User: The target is a MarR family DNA-binding transcriptional regulator.

Target sequence: MAIQKELLEDIDGRCNCLAARKASRYLTAAYDQALAPADLRATQFSILYKLAKDGPLTIGDLAAAMAMDRTTLSTNLKPLERDGLIEMVPGQDRRVRMVVITDAGVARYRTALPMWQAVQQEFEGNYGEKRAVALRNALRNVLNSGFSPWADGDGATAKD

Starting minibinder: NEEEKKKIRRRLRALERLIARFIRLIEKMEASSGGGSSKEKIEKAKDNLEALVAVYDELAEKLKALN

Predicted structure:
């Protein structure tokens, strides 16, 4: 079985999506390993951080903050709720549910902080601190690229 | 119970590995004579190591209390 080589694009070299996905998988594996002693995965740590920082959020607002669709976020919230690290409470409008970090969730986040700091320092020590800043800036610029062919202009604030 | 003890033992082993890696990082930082890595960064790393050890000790005490 052979694919004619003249028909192949250099996807490994050019695809923005594949490049970002490989980098994300690499870092997620490293951060998951570092956070394992706190019984947290990297995404869970970030969710707890957002709730500790911003207070109660609707599922829609938290999903936007995490750059996740609502279904993916809801799946990620289930283990946190099961373990008592977050809870769902009614908002001012009782039809709206708010995600709230619990005291146990705050404690777990604080336990995990030195583990996160350890992997941050190890990565930046090997990769380069200035290079890491540049990487984070480039990734943030992707989110602000003006490329949103599937969303309206205010999708980050109103969707779901 | 026995399931909770198993979870704590796993966490302790994972934390032991993380601490060992972080000690090697600090040793590397100290061996880098004078680089941009200031004494302040090494001191902060050692403070973070103390925080990791405190978590280990707390988990170890929790395991002991279940026996």
């Amino acid at each position: 079985m052979a694919i004619q080589k003249e028909l192949l694009e250099d996807i490994d070299g050019r695809c923005n999506c594949l490049a970002a996905r490989k980098a994300s998988r690499y870092l997620t594996a490293a951060y998951d390993q570092a956070l394992a002693p706190a019984d947290l995965r990297a995404t869970q740590f970030s969710i707890l951080y957002k709730l500790a920082k911003d207070g109660p959020l609707t599922i829609g607002d938290l999903a936007a903050a995490m750059a996740m669709d609502r279904t993916t976020l809801s799946t990620n919230l289930k283990p946190l709720e099961r373990d008592g690290l977050i809870e769902m409470v009614p908002g001012q409008d009782r039809r709206v549910r708010m995600v709230v970090i619990t005291d146990a969730g705050v404690a777990r986040y604080r336990t995990a902080l030195p583990m996160w700091q350890a992997v941050q320092q190890e990565f930046e020590g090997n990769y380069g601190e200035k290079r890491a800043v540049a990487l984070r800036n480039a990734l943030r610029n992707v989110l602000n690229s003006g490329f949103s062919p599937w969303a309206d202009g205010d999708g980050a604030t109103a969707k779901d | 119970n026995e399931e909770e003890k198993k979870k704590i033992r796993r966490r302790l082993r994972a934390l032991e590995r993380l601490i060992a890696r972080f000690i090697r990082l600090i040793e590397k930082m100290e061996a880098s004579s004078g680089g941009g890595s200031s004494k302040e960064k090494i001191e902060k790393a050692k403070d973070n190591l103390e925080a990791l050890v405190a978590v280990y000790d707390e988990l170890a005490e929790k395991l002991k209390a279940l026996n």

Every structure and outcome here is a computed prediction, with no experimental confirmation.

Should the binder mutant Lys7Ala, Arg21Glu, Phe22Leu and Leu25Ala be avoided?

Model: Yes, predicted binding drops sharply, and no reliable pose emerges. Arg21 originally forms a salt bridge with target Glu122, which glutamate would probably repel. Smaller residues at 22 and 25 may also weaken packing around target Gln121.

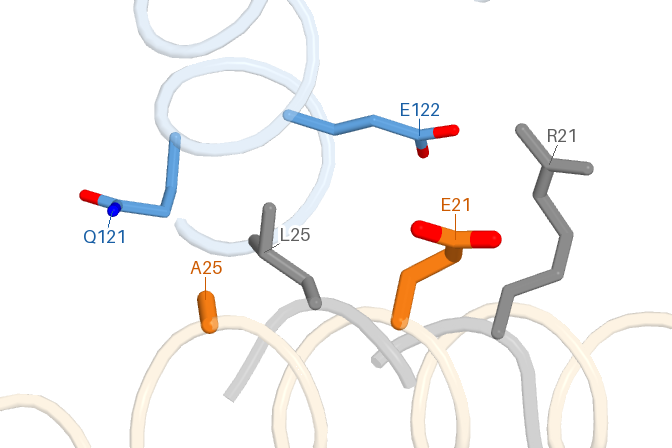
Arg21Glu and Leu25Ala near target Gln121 and Glu122, with old side chains gray, new ones orange and target residues blue. Only one of the repeated predictions is pictured each time, with dashes for its possible hydrogen bonds; a bond that most other predictions lack is treated as absent in the text.

User: Is the Lys7Gln, Arg11Gly, Leu18Ile and Leu52Ile mutant predicted to be the better binder?

Model: No, predicted far worse, with its placement uncertain. Glycine removes the side chain that meets target Pro37 and Asp39 and may loosen the first helix. Both replaced leucines originally lie against target Met115.

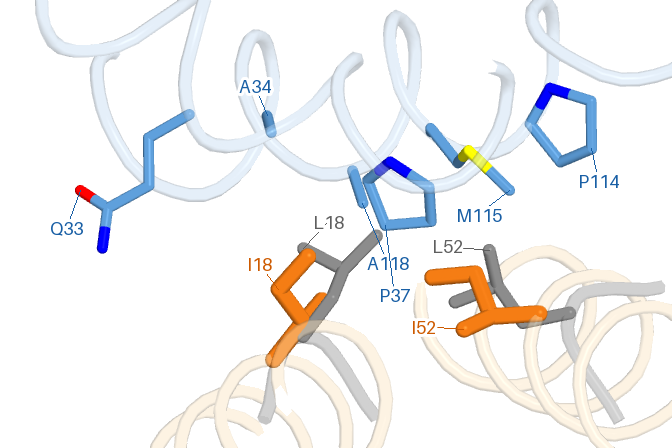
Leu18Ile and Leu52Ile near target Ala34, Pro114 and Met115.

User: Tell me whether Phe22Met, Lys41Phe and Leu52Lys leave the binder gripping the target better or worse.

Model: Much worse in the prediction, without a dependable pose. Phenylalanine cannot keep Lys41's salt bridge to target Glu129, and a charge at 52 probably sits poorly against nonpolar target Pro114 and Met115.

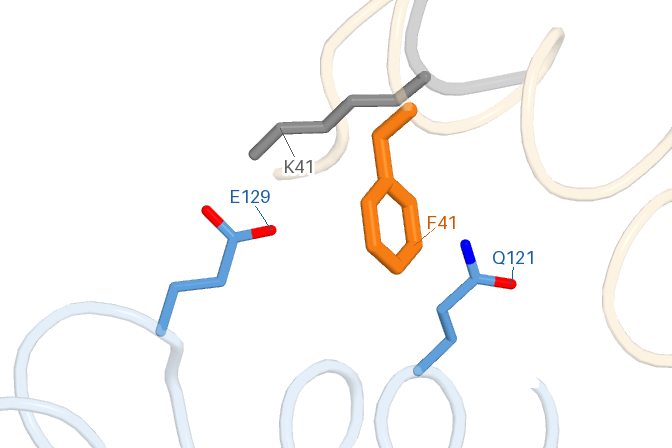
Lys41Phe, overlaid on the earlier pose, near target Gln121 and Glu129.

User: Should Lys41Ser with Leu52Ile and Val55Ile be avoided?

Model: Yes, modelled binding falls steeply and the docking is unclear. Serine cannot form the salt bridge to target Glu129, which may matter more than the conservative changes facing target Thr111, Pro114 and Met115.

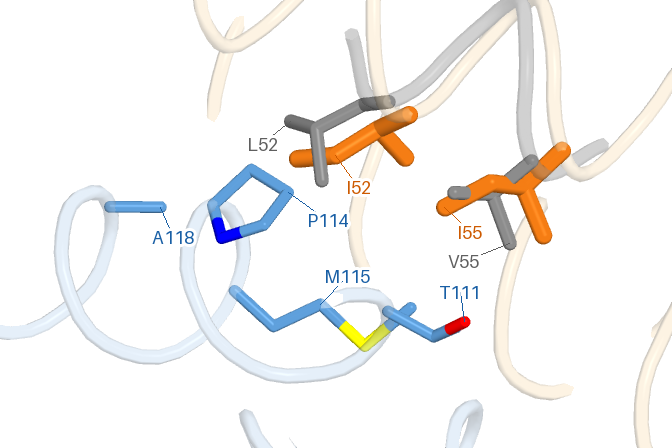
Leu52Ile and Val55Ile near target Thr111, Pro114 and Met115.

User: Is the Arg11His, Leu15Ile, Phe22Val and Asn48His mutant predicted to bind better?

Model: No, predicted far worse, with no trustworthy arrangement. Arg11 and Asn48 originally hydrogen-bond to the target backbone at Pro37 and Pro114, respectively, and histidines may not reproduce that geometry.

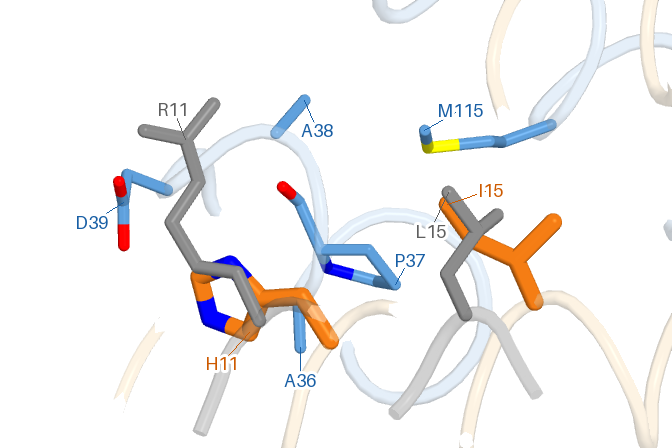
Arg11His and Leu15Ile near target Pro37 and Asp39.

User: With Ala14Ser, Leu18Ile and Arg21Phe, does the mutant bind better or worse than the best design so far?

Model: Worse, as modelled. Phe21 trades the salt bridge with target Glu122 for packing against Ala118 and Gln121. The binder shifts, and its Phe22 and Leu25 lose target Gln121. New links, including a Ser14 hydrogen bond to target Gln33's backbone and an Arg11 salt bridge to target Asp39, apparently cannot compensate.

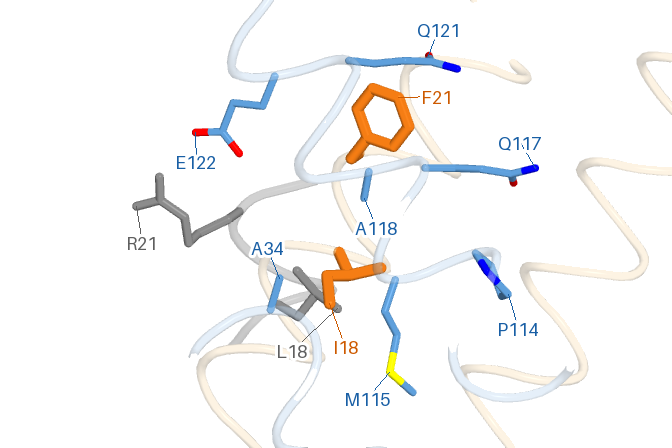
Leu18Ile and Arg21Phe near target Met115, Ala118 and Glu122.

User: Should Lys7Gln with Arg21Lys and Asn48Tyr be avoided?

Model: Yes, expected binding drops greatly, and the pose is unresolved. Lysine keeps the charge facing target Glu122 but has less reach, while tyrosine may be too bulky beside target Pro114 and Gln117.

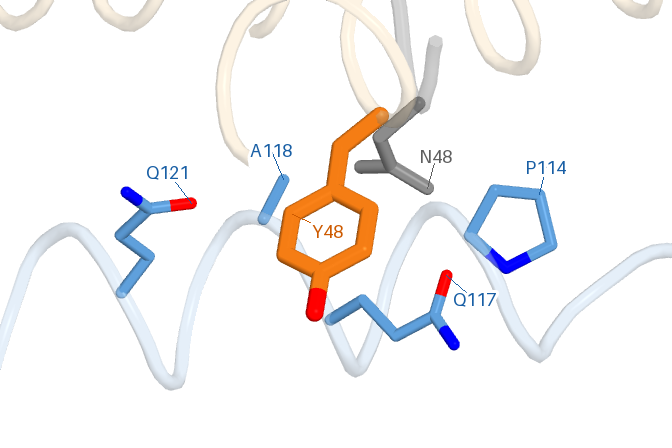
Asn48Tyr near target Pro114 and Gln117.

User: Is the Phe22Tyr, Ala45Gly, Val55Leu and Leu59Val mutant the better predicted binder?

Model: No, predicted worse. Tyr22 adds a hydrogen bond to target Gln121, Leu55 still meets target Thr111, and position 59 loses only a faint contact with target Pro37. The contacts don't explain the decline, though Gly45 may destabilize the second helix.

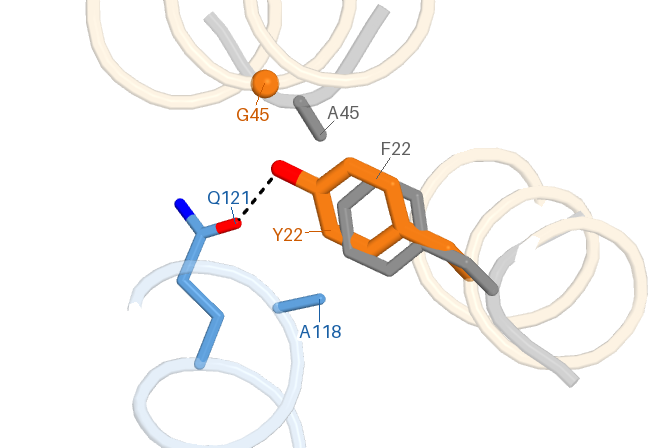
Phe22Tyr and Ala45Gly near target Ala118 and Gln121.

User: Tell me whether Gly34Leu, Asp47Glu and Asn48Thr leave the binder holding the target better or worse.

Model: Better, by prediction, so all three carry forward in the best design so far. Thr48 gives up the hydrogen bond to target Pro114's backbone for one to Gln121, and nestles against target Gln117 and Ala118. Leu34, in the loop, and Glu47 make no lasting target contact, so Thr48 is the likeliest contributor, although it is not tested alone.

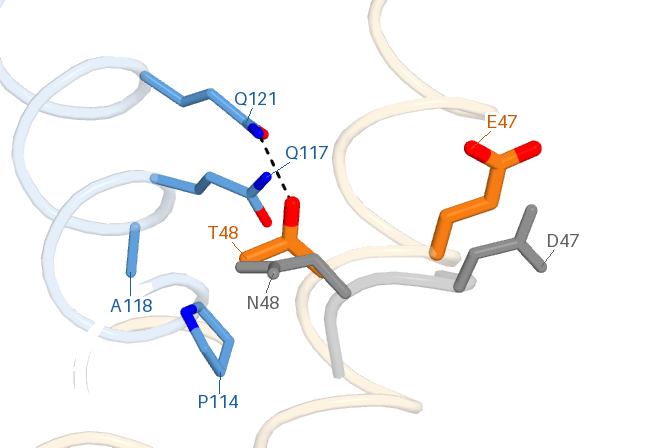
Asn48Thr and Asp47Glu with target Gln117, Ala118 and Gln121.

User: Should Arg11Phe with Leu18Met and Ala51Phe be avoided?

Model: Yes, predicted binding is far weaker, with no settled pose. Phenylalanine's side chain cannot hydrogen-bond to target Pro37's backbone, and a ring at 51 may crowd target Pro114, where alanine fits.

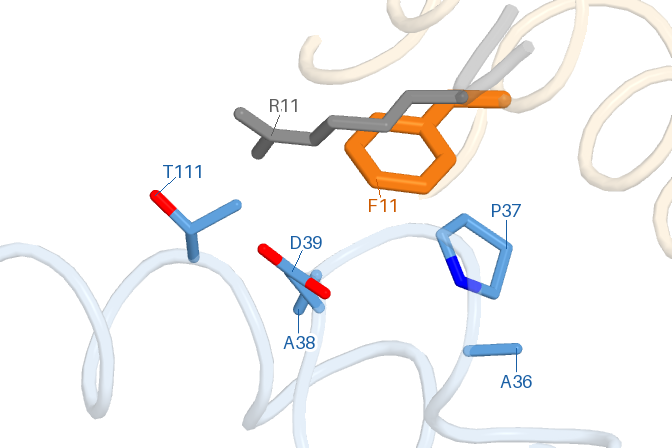
Arg11Phe near target Pro37 and Asp39.

User: Is the Arg11Glu, Ala14Val and Leu18Gln mutant predicted to bind better?

Model: No, predicted far worse. Glu11 and Val14 still touch target Pro37, but the backbone hydrogen bond disappears, and target Asp39 may repel the glutamate. Gln18 hydrogen-bonds to target Met115's backbone, perhaps a poor exchange for leucine's nonpolar packing.

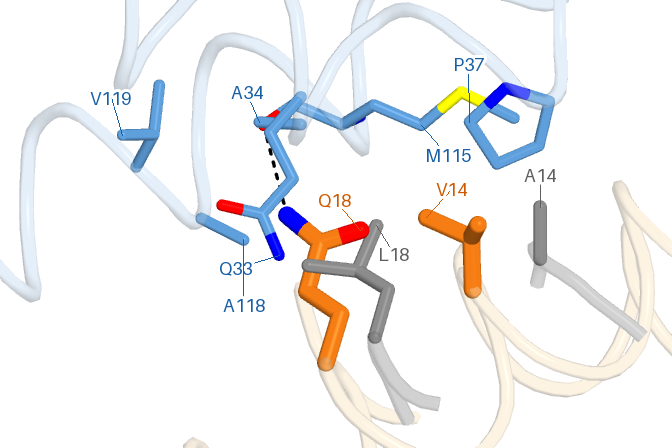
Leu18Gln and Ala14Val near target Pro37 and Met115.

User: Do Leu18Tyr, Lys44Ser, Thr48Ser and Leu52Tyr leave the mutant binding the target better or worse than the best design so far?

Model: Far worse, as computed, and the binder cannot be placed reliably. Two tyrosines may overfill the space the leucines occupy around target Met115, while Ser48 lacks threonine's methyl group for packing.

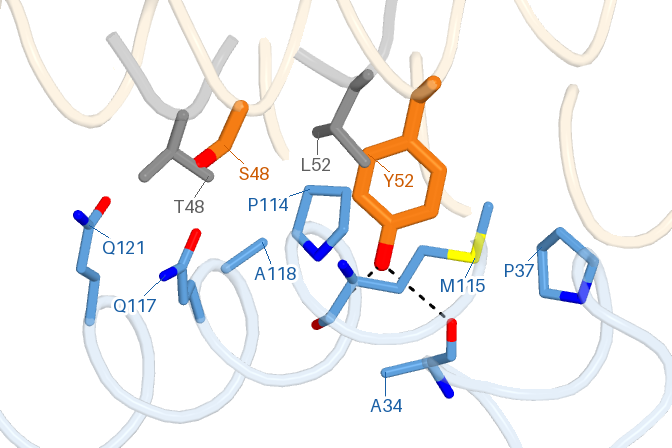
Leu52Tyr and Thr48Ser near target Pro114, Met115 and Gln121.

User: Should Leu15Gly with Phe22Gln, Lys28Arg and Lys44Arg be avoided?

Model: No, predicted binding improves, and all four changes join the best design so far. Gln22 stays against target Ala118 and hydrogen-bonds to Gln121. Arg28 hydrogen-bonds to target Asn126, where lysine has no stable contact. Arg44 only grazes target Gln121. Gly15 nearly loses target Pro37, but Ala14 and Leu18 gain target Ala36 and Ala34, respectively, perhaps because the helix settles closer. No single change can take the credit.

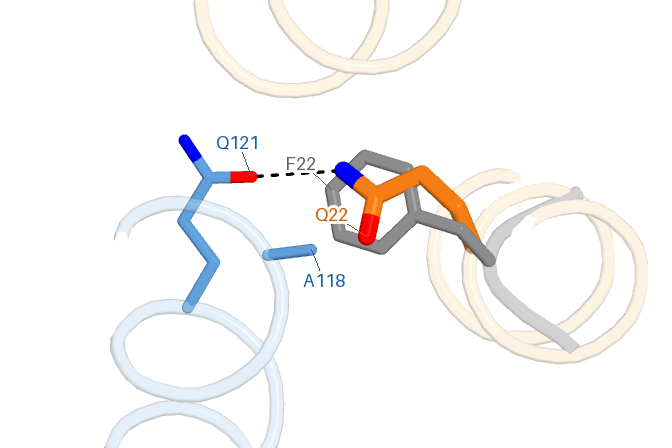
Phe22Gln near target Ala118 and Gln121.

User: Is the Ala14Tyr, Leu25Thr and Leu59Trp mutant the better predicted binder?

Model: No, predicted far worse. Thr25 loses most of leucine's packing against target Gln121 and Glu122, and Trp59 only brushes the target. Tyr14 keeps alanine's partners, but Arg11 loses its hydrogen bond to target Pro37 while gaining a salt bridge to Asp39, possibly displaced by the ring.

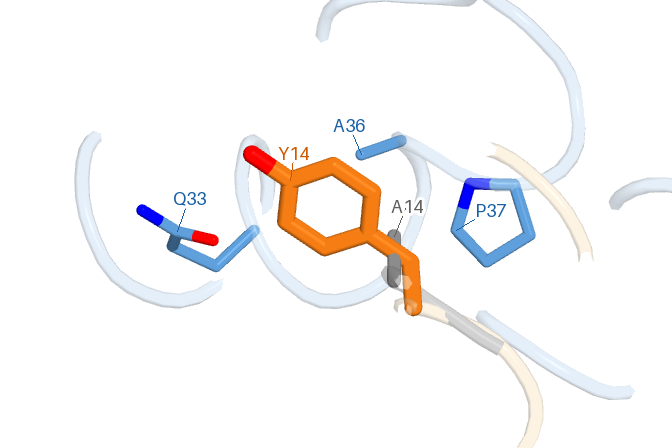
Ala14Tyr near target Ala36 and Pro37.

User: Tell me whether the Leu52Ile, Val55Ile and Lys62Glu mutant binds better or worse than the best design so far.

Model: Neither; predicted binding looks about equal, and the changes are not kept. Ile52 loses target Met115, Ile55 gains target Pro114, and position 62 stays off the interface. This tolerance points toward Lys41Ser in the earlier mutant with both isoleucines, though the surrounding design differs.

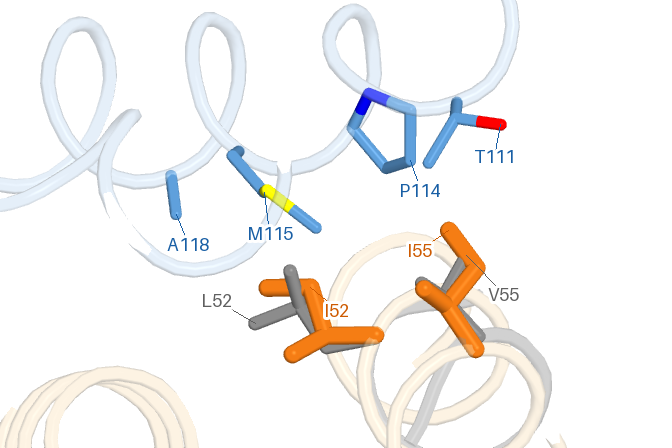
Val55Ile and Leu52Ile near target Thr111, Pro114 and Met115.

User: Should Arg21Asn with Gln22Leu, Leu25Glu and Ala45His be avoided?

Model: Yes, modelled binding plunges, leaving the pose in doubt. Asn21 cannot form the salt bridge to target Glu122, nor Leu22 the hydrogen bond to target Gln121. Glu25 probably adds repulsion from target Glu122.

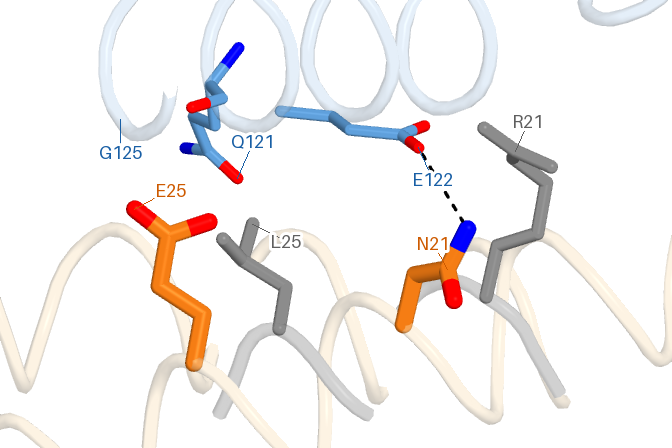
Leu25Glu and Arg21Asn near target Gln121 and Glu122.

User: Is the Arg11Tyr, Ala14Ser, Leu18Glu and Thr48Val mutant predicted to bind better?

Model: No, predicted far worse, without a convincing complex. Glu18 would put a charge against nonpolar target Ala34, Met115 and Ala118. Val48 lacks the hydroxyl for bonding to target Gln121, and Tyr11 may lose arginine's hold on target Pro37.

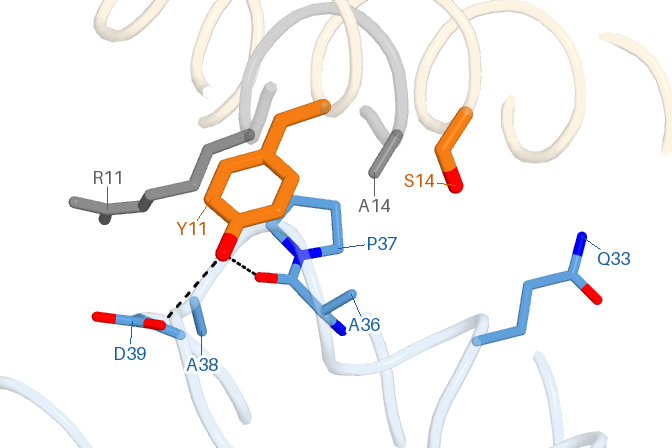
Arg11Tyr and Ala14Ser near target Ala36, Pro37 and Asp39.

User: Do Arg11Trp, Gln22Lys and Ala51Lys leave the mutant binding the target better or worse?

Model: Much worse in the prediction, with no clear docking. Tryptophan removes the positive charge beside target Asp39, while the lysines probably suit the nonpolar contacts at target Ala118 and Pro114 poorly.

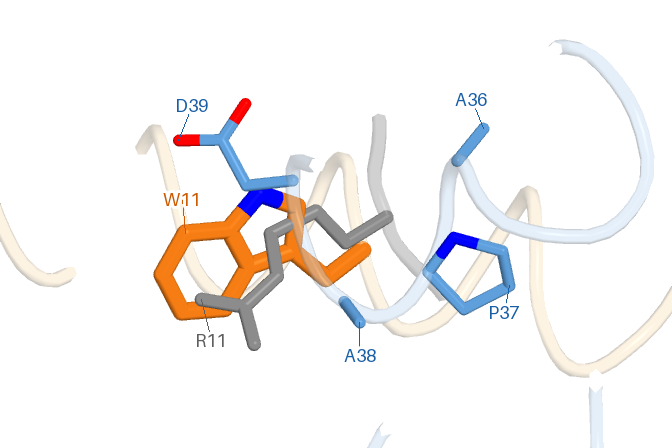
Arg11Trp near target Pro37 and Asp39.

User: Should Gly15Leu with Leu25Phe, Arg28Ser and Ala51Gly be avoided?

Model: Yes, predicted binding drops. Ser28 loses the hydrogen bond to target Asn126, Gly51 scarcely reaches target Pro114, and Lys7 loses its salt bridge to target Asp39. Gains that include Leu15 against target Pro37, Phe25 against target Gly125 and an Arg44 salt bridge to target Glu129 apparently fall short.

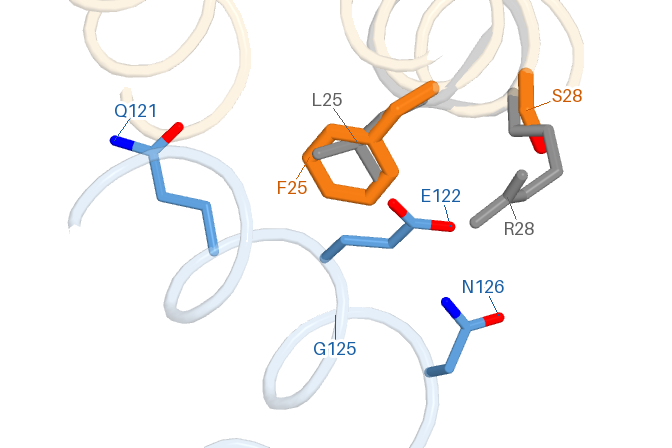
Leu25Phe and Arg28Ser near target Glu122, Gly125 and Asn126.

User: Which design is best overall?

Model: The one carrying Leu15Gly, Phe22Gln, Lys28Arg, Gly34Leu, Lys44Arg, Asp47Glu and Asn48Thr. It is predicted to bind far better than the start, with a confidently modelled interface.

Final sequence: NEEEKKKIRRRLRAGERLIARQIRLIERMEASSLGGSSKEKIERAKETLEALVAVYDELAEKLKALN

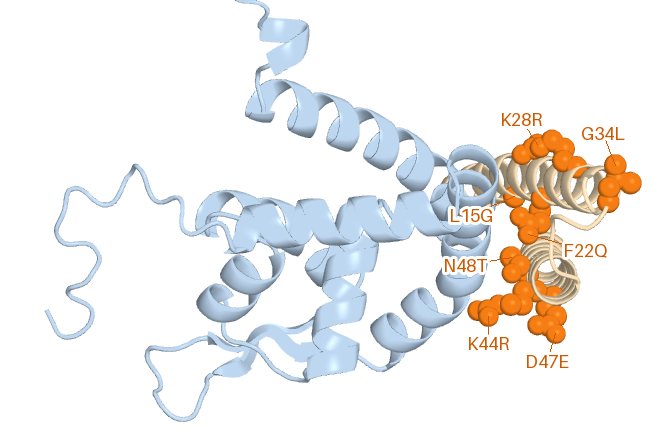
The final complex, with the target pale blue, the binder pale orange and side chains differing from the start as orange spheres.

User: What does this target want from a binder?

Model: The predictions favor a nonpolar center, with binder Leu18, Ala51, Leu52 and Val55 covering target Ala34, Thr111, Pro114, Met115 and Ala118. The final design tolerates a switch to isoleucine at both 52 and 55, and small residues at 14 and 15 appear to suit the surface around target Pro37.

Beside that center, they favor modest polar side chains, Gln22 and Thr48, hydrogen-bonding to target Gln121, with Leu25 packed alongside. Around the rim they favor long, positive ones: Lys7 and Arg11 at target Asp39 and Pro37, Arg21 at target Glu122, Arg28 at target Asn126, and Lys41 at target Glu129.

They disfavor replacing Arg11 or Arg21, removing the charge at 41, shortening Leu25, placing acids near the target's acids, and putting charges or aromatic rings at 18, 51 or 52. Because the changes come in groups, each of these preferences remains an inference.